Mutations in a minibinder against the FAD-binding domain of NADPH oxidoreductase A

The target is the FAD-binding FR-type domain of NADPH oxidoreductase A from Dictyostelium discoideum, and the binder is a 72-residue miniprotein.

Target sequence: KKPYSSKLLVKRVLTKGDKVGIHLEFELGDSELKYVPGDALAILPDNAASEVSAIISLLKLSPSFKVSTPGWHYQEGEQPNPSQITLTHILTKCFDIHNCKPELLQLLKDNVKNQQEKEKLTNLLAQGTGKSNTQLVEFLENHHLIDILKMFSSARPPIDDLLAQLAKLLPRYYSIASSMSENKLAVSLCVAVVKYDLHGSERVGIASTHMADRMNVGDRVSIFINNNPDFRLP

Starting binder sequence: GFDLSDLKEYLSSLSSSSSRSYYYASLNSDDDGKHFSLLIFYRERGSKKGKAILISRDGKKEELEVEDVIIR

A model of the two together, with the target as the first chain:
């Protein structure tokens, strides 16, 4: 589906206390998007700029460093995709920088210069080849890309190889809370903001905190309508 | 997984309670793309103030006070 660049019209907190529920309203304007009650809205989130910037700094590359545009990349309302995009752009919009795959660890093992780092990667990967991979799974669940790059800082893999080991940043889906019979020019959501503690570190949901913490009224986000969601509210 | 028939049955069991009127349930996908949170809005009988139940990715249920009446 081709995403629509939608403007945030309304954001307000619905709940009291520690857990935050927010109401959001996004413009549909002159888009061709249509929905019925029970459809879902897909949000294509941005990774946090501070995290992307920190990762690029760890890699010792320029934010403006050019990389090949992924074949599945879409530009919002733009002409044909350029053949290259910036490292900032691709890490902000295209890749999951939280959930890391074992193949990333193998790439780092092949590129580390520090013997302690190599031994640690060897041990982690050896655990993944046995009947139980509990320690490897726990490691990957507890560490984001930035954490892993800090731990294995002597690795300098080619950037294209690194990007090839990252998962695609997938849309997040939310039940639509509005009806076109009430307003054809907008669509509303009720969003639970995801924040949780993982061993003393705060972890956040990318899309819910993008909308809650990193958007102001007037800012834009890419959306599309899912007319046949796996779940449809009555 | 948690499918439409499971949710309809769950919501049906809640709405048969004489103490609550249920207005809206919002399925929010978890930000890892693999799980979801369920946010349910309701009103207690005899109250004009709305409330919500959040069921988190770990199955934990929390009742929340609502500032505003949400969209139906």
């Amino acid at each position: 589906k081709k995403p629509y660049s939608s403007k945030l019209l309304v954001k307000r907190v619905l709940t009291k206390g520690d857990k935050v529920g927010i109401h959001l309203e996004f413009e549909l304007g002159d888009s061709e998007l249509k929905y019925v009650p029970g459809d879902a809205l897909a949000i294509l989130p941005d990774n946090a700029a501070s995290e992307v910037s920190a990762i690029i700094s760890l890699l010792k590359l320029s934010p403006s460093f050019k990389v090949s545009t992924p074949g599945w990349h879409y530009q919002e309302g733009e002409q044909p995709n350029p053949s290259q995009i910036t490292l900032t752009h691709i890490l902000t919009k295209c890749f999951d920088i939280h959930n890391c795959k074992p193949e990333l660890l193998q790439l780092l093992k092949d590129n580390v210069k520090n013997q302690q780092e190599k031994e640690k990667l060897t041990n982690l990967l050896a655990q993944g080849t046995g009947k139980s991979n509990t320690q490897l799974v726990e490691f990957l669940e507890n560490h984001h890309l930035i954490d892993i790059l800090k731990m294995f800082s002597s690795a300098r893999p080619p950037i294209d190889d690194l990007l090839a080991q990252l998962a695609k940043l997938l849309p997040r889906y939310y039940s639509i809370a509005s009806s076109m019979s009430e307003n054809k020019l907008a669509v509303s959501l009720c969003v639970a903001v995801v924040k949780y503690d993982l061993h003393g570190s705060e972890r956040v949901g990318i899309a819910s905190t993008h909308m809650a913490d990193r958007m102001n009224v007037g800012d834009r986000v890419s959306i599309f309508i899912n007319n046949n969601p796996d779940f449809r509210l009555p | 997984g948690f499918d439409l028939s499971d949710l309809k049955e769950y919501l049906s069991s809640l709405s048969s309670s004489s103490s609550r009127s249920y207005y809206y349930a919002s399925l929010n996908s978890d930000d890892d793309g693999k799980h979801f949170s369920l946010l349910i809005f309701y009103r207690e009988r005899g109250s004009k103030k709305g409330k919500a139940i959040l069921i988190s990715r770990d199955g934990k249920k929390e009742e929340l006070e609502v500032e505003d009446v949400i969209i139906r």

The site combines strands and loops with a few helical residues. Strand 1 of the starting binder runs along target Y173 to A177 and hydrogen bonds to the backbone of target C190 and A192. Binder helix 1 lies against target F231, while strand 4 and the following loop meet target L14 to K19. All structures and effects on binding come from structure prediction, so they are presumably reasonable estimates but are not measurements.

Each trial is compared with the baseline, the best design up to that point. Mutations always refer to the binder.

(1) L27I changes a strand 1 leucine that touches target F231 and whose backbone hydrogen bonds to target S175. The mutation is predicted to be neutral, and the baseline is unchanged. Isoleucine keeps F231 and also reaches target L233, but the bonds to S175 disappear, as do those from binder N28 to the target backbone. Added hydrophobic contact may offset the lost hydrogen bonds.

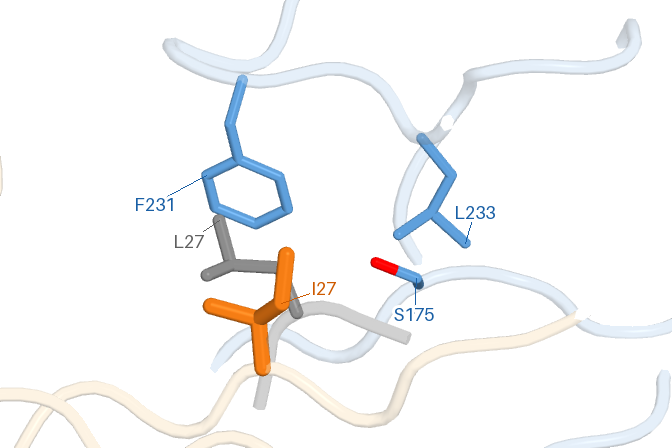
L27I beside target S175, F231 and L233, with the old side chain in gray, the new one in orange and target residues in blue. Dashes in these pictures mark polar contacts in a single prediction; only those that persist from model to model count as bonds in the text.

(2) L39V shortens a strand 2 leucine that only grazes target A192. It is predicted to be strongly deleterious and is discarded. The variant cannot be placed on the target with any confidence. So slight an original contact does not explain this, although the leucine may support the binder's own fold.

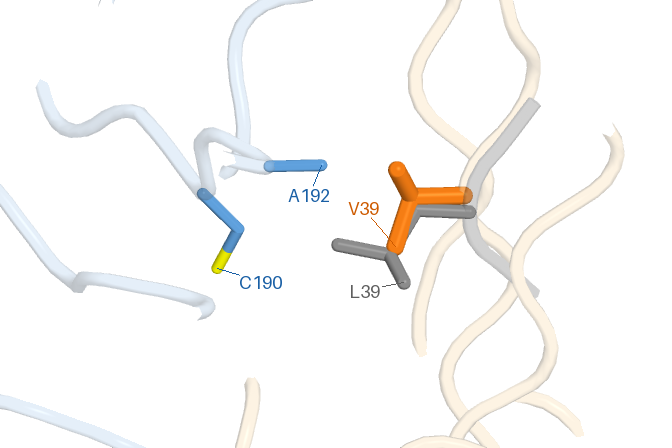
L39V with target C190 and A192.

(3) L54Q puts an amide in place of a strand 3 leucine in marginal contact with target K19 and A192. The predicted effect is neutral, so the baseline stands. Glutamine settles against A192, and binder D31 gains a hydrogen bond to target Y196, while binder L7 and A25 lose target F231 and L233, respectively. The position seems peripheral enough to accept a polar side chain.

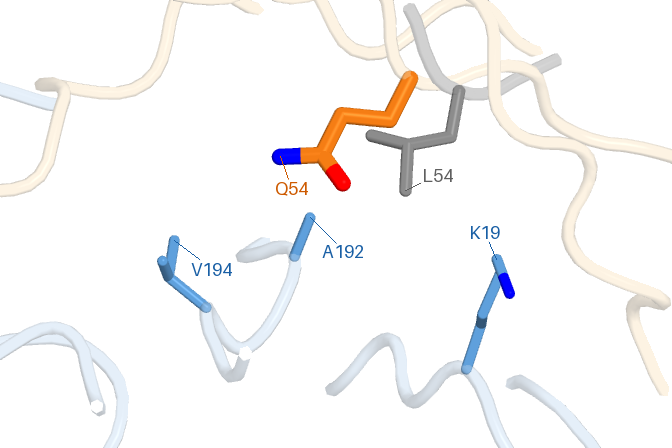
L54Q with target K19, A192 and V194.

(4) E67V replaces a glutamate in the C-terminal loop that lies against target L14, T15 and K16 and pairs with L14 backbone to backbone. This mutation is predicted to be beneficial and enters the baseline. Valine preserves the pairing and the contacts with T15 and K16. Elsewhere, binder D31 gains a salt bridge with target R172 and a hydrogen bond to target H98. The glutamate had no salt bridge to lose, and a β-branched residue may better hold the extended conformation that backbone pairing requires.

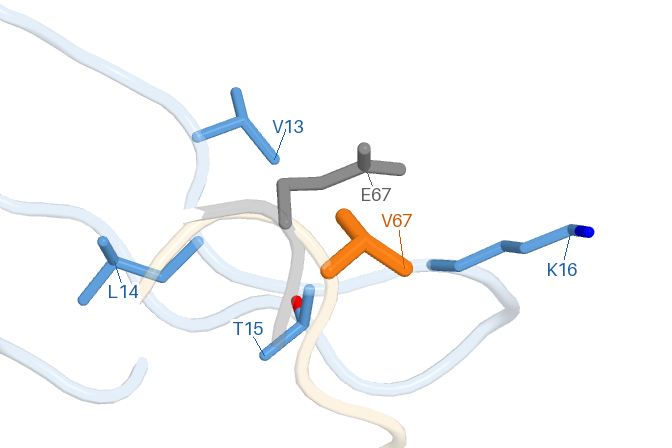
E67V with target V13, L14, T15 and K16.

(5) F41K exchanges a strand 2 phenylalanine, which rests on target L14 and C190, for lysine. The change is predicted to be deleterious and is not kept. Lysine still touches C190 but loses L14, and the salt bridge between binder D31 and target R172 also goes. A flexible, charged side chain probably covers this nonpolar patch less well than an aromatic ring.

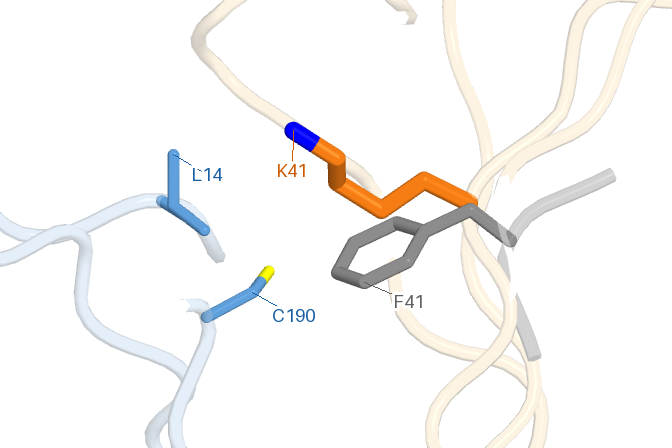
F41K with target L14 and C190.

(6) S29Q/I70N alters strand 1 and the C-terminal loop. Binder S29 touches target R172 and Y173 and hydrogen bonds to the Y173 backbone, whereas I70 has no consistent partner on the target. The pair is predicted to be beneficial, and both mutations join E67V in the baseline. Q29 retains the bonds to Y173, the backbone of N70 bonds to target R12, and that of binder D30 bonds to target R172. These added anchors may account for the gain, but it cannot be assigned to either mutation alone.

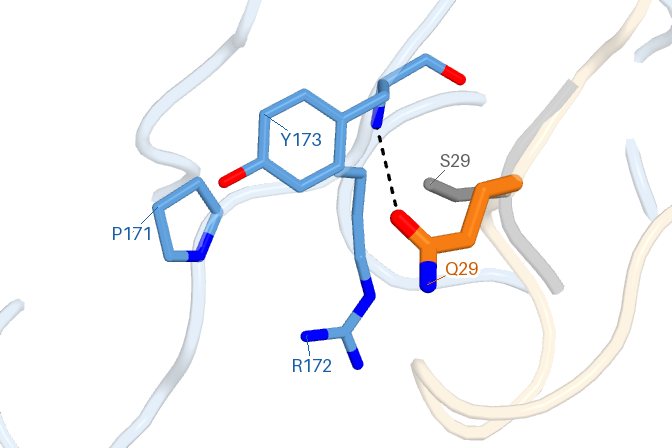
S29Q with target P171, R172 and Y173.

(7) D32N/R72K removes the charge from a loop aspartate whose backbone bonds to target N99, and swaps the terminal arginine, which brushes target E182. Together the mutations are predicted to be deleterious, and neither is retained. N32 touches N99 without the hydrogen bond, and K72 makes only faint contacts. Binder K8, Q29 and D30 also lose bonds to target R232, Y173 and R172, respectively. This loosening may outweigh new contacts between helix 1 and target F231.

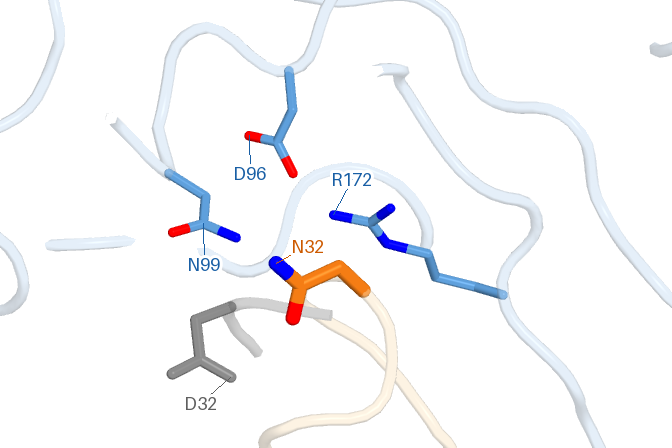
D32N with target D96, N99 and R172, the old binder being superimposed on the new pose.

(8) F36I substitutes isoleucine for a strand 2 phenylalanine that lies against target F231. The prediction is deleterious, leaving the baseline as it is. Isoleucine makes no lasting contact with the target, and binder K8 loses its bonds to the backbone of target D230 and R232. The ring probably provides reach and an aromatic face for F231, which may help position helix 1.

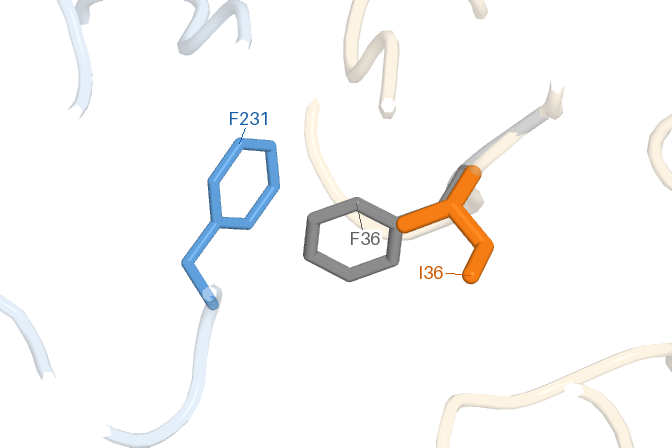
F36I with target F231.

(9) L27E/L38F changes two leucines: L27 touches target F231 and L233 and pairs with the backbone of target S175, and L38 in strand 2 also touches L233. The double mutation is predicted to be deleterious and is dropped. E27 keeps F231 but loses L233 and the backbone pairing, while F38 has no stable target contact. Binder L11 also leaves L233. A carboxylate is plausibly unsuited to this hydrophobic cluster, though the bulkier ring could equally be responsible.

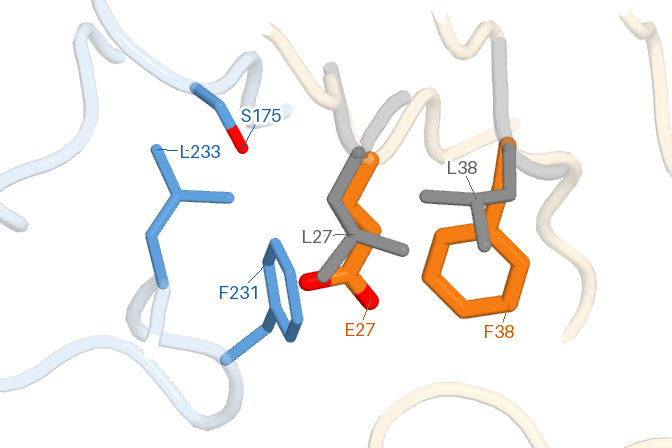
L27E/L38F with target S175, F231 and L233.

(10) L4F/Q29S enlarges a helix 1 leucine that skims target D230 and restores serine at position 29, where glutamine touches and bonds to target Y173. This combination is predicted to be deleterious, so L4 and Q29 remain. F4 rests on target D230 and F231, and S29 keeps the Y173 bonds. However, binder K8 loses its bonds to the target backbone, and binder D30 its bond to target R172. The larger ring may displace the helix, but its effect is not separated from that of the reversion.

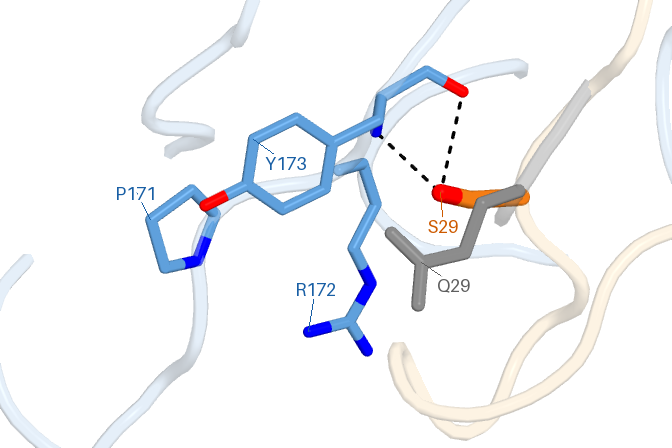
Q29S with target P171, R172 and Y173.

(11) S26T/D32E adds a carbon to each of two side chains. The hydroxyl of binder S26, in strand 1, bonds to the backbone of target C190, and the D32 backbone bonds to target N99. The result is predicted to be strongly deleterious, and the pair is set aside. T26 touches C190 without that bond, and E32 loses N99 and merely approaches target R172. Binder Y24 also loses its bond to target I176. The extra methyl may crowd a closely fitted hydroxyl site, although neither mutation is tested alone.

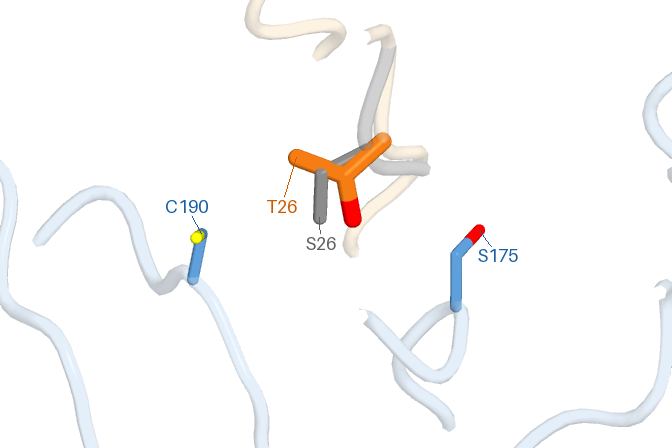
S26T with target S175 and C190.

(12) F36L/V66L replaces the ring against target F231 and lengthens a loop valine that lightly contacts target L14 and T15. The mutations are predicted to be deleterious and are not carried forward. L36 touches target F231 and R232, L66 stays marginal, and binder Y24 loses a bond to the backbone of target A177. These contacts explain little. Together with trial 8, the outcome is consistent with a preference for an aromatic residue at position 36, though V66L may contribute.

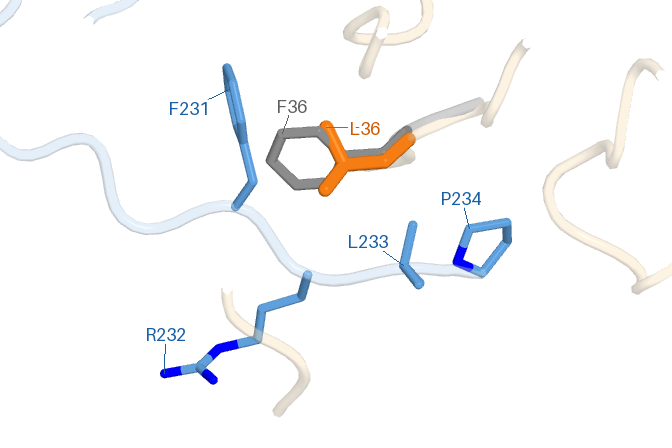
F36L with target F231, R232, L233 and P234.

(13) K8D reverses the charge of a helix 1 lysine that bonds to the backbone of target D230 and R232 and touches target P234. It is predicted to be deleterious, and the lysine stays. Aspartate keeps only P234, and binder L11 loses target L233. A short carboxylate cannot donate hydrogen bonds to backbone carbonyls as lysine can, which probably leaves the helix less well anchored.

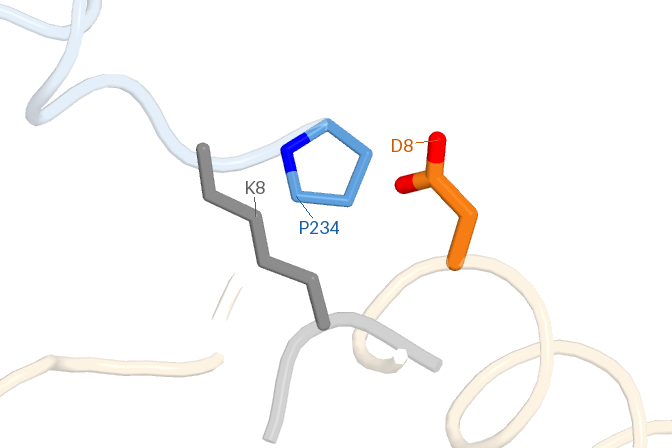
K8D with target P234, the old binder being superimposed on the new pose.

(14) V69R places arginine at a loop position that touches target R12. The mutation is predicted to be neutral and is not adopted. The new side chain finds no regular partner, and the rest of the interface holds. The valine contact appears dispensable, and the arginine can presumably point into solvent, away from the like charge.

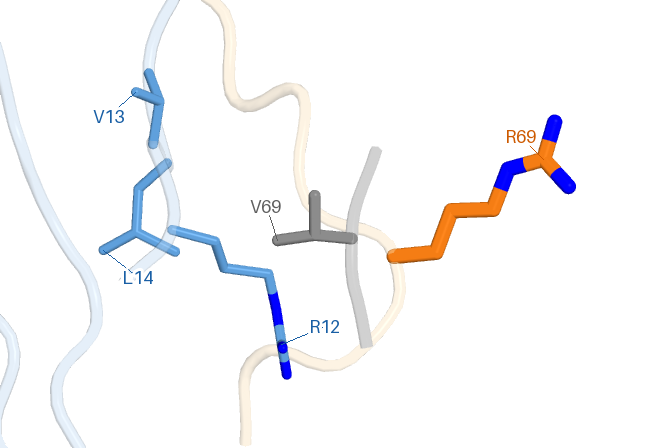
V69R with target R12, V13 and L14.

(15) D30S shrinks an aspartate in the loop after strand 1. It touches target G205, A207 and S208 and hydrogen bonds along target I206 to S208, while its backbone bonds to target R172. The substitution is predicted to be beneficial and becomes part of the baseline. Serine retains only the R172 bond. Meanwhile, binder Q29 gains contact with R172, and binder I71 touches target C190 and bonds to target H23. The local losses do not explain the gain; possibly a smaller, uncharged residue avoids the cost of burying a carboxylate and lets the binder seat better.

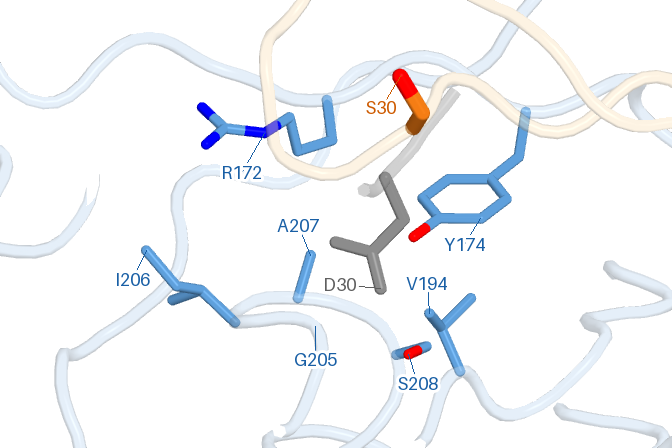
D30S with target R172 and G205 to S208.

(16) S37T/I71L changes a strand 2 serine with no persistent target contact and a loop isoleucine that touches target C190 and bonds through its backbone to target H23. The pair is predicted to be deleterious, and the baseline is retained. T37 only just reaches target A192 and V194. L71 touches target L14 and C190 but loses H23, while binder N70 loses its bond to target R12 and binder F41 leaves L14. The tail may have shifted unfavorably, though either mutation could be the cause.

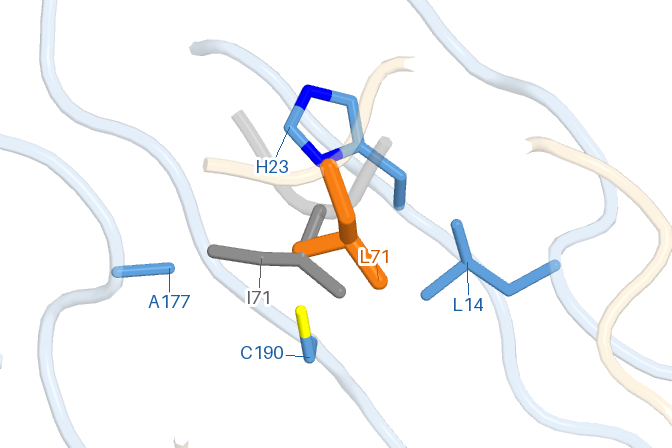
I71L with target L14, H23, A177 and C190.

(17) N28Q/I71L combines the same replacement of I71, next to target C190 and H23, with a longer amide in strand 1. Binder N28 lies against target Y174 and bonds to the backbone of target C190 and A192. This variant is predicted to be deleterious and is not kept. Q28 keeps Y174 and A192 but loses the C190 bond, and binder D31 loses its salt bridge with target R172. L71 preserves the isoleucine's contacts here. Asparagine's length may suit the bridge between backbone groups, but a cost from I71L, shared with trial 16, is also possible.

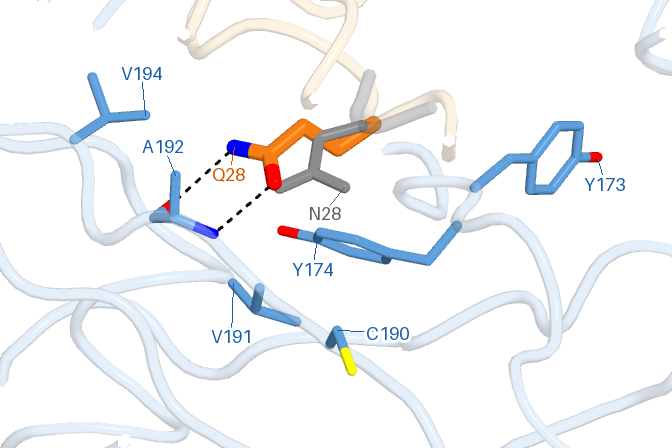
N28Q with target Y174, C190 and A192.

The best design overall is that of trial 15, which carries S29Q/D30S/E67V/I70N and is predicted to bind far better than the starting design.

Final binder sequence: GFDLSDLKEYLSSLSSSSSRSYYYASLNQSDDGKHFSLLIFYRERGSKKGKAILISRDGKKEELEVVDVNIR

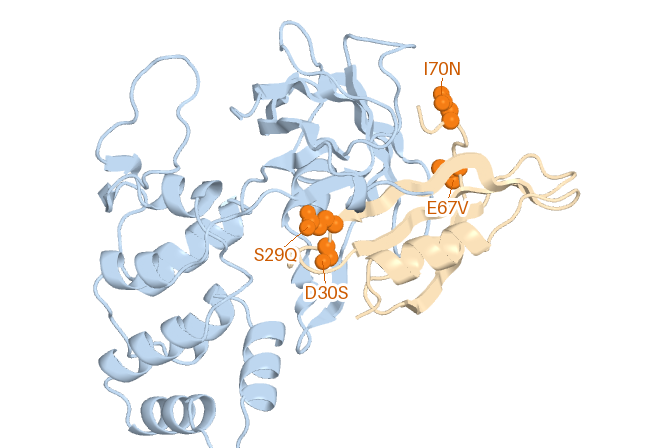
The final complex, with the target in pale blue, the binder in pale orange and side chains that differ from the start as orange spheres.

For this target, the predictions favor a binder that pairs with exposed backbone in two places: binder L27 and Q29 with target S175 and Y173, and binder E65, V67 and D68 with target K16 and L14. Valine is preferred to glutamate at position 67. The short polar side chains of binder S26 and N28 bond to the target backbone around C190 and appear best left unenlarged, although that evidence comes from double mutations. In the adjoining loop, serine is favored over aspartate at position 30, while binder D31 supplies the charge partner for target R172. Binder E62, E65 and D68 likewise form salt bridges with target K19, K16 and R12.

The nonpolar patches appear to call for hydrophobic cover: an aromatic ring at position 36 for target F231, leucine or isoleucine at 27 and leucine at 11 and 38 around target L233, and phenylalanine at 41 for target L14 and C190. Position 8 favors a long, positively charged donor for the backbone of target D230 and R232, whereas positions 54 and 69 tolerate the polar residues tried. The predictions argue against putting charge on the hydrophobic patches, making position 8 acidic, or shortening L39, which matters far more than its slight contact with the target suggests.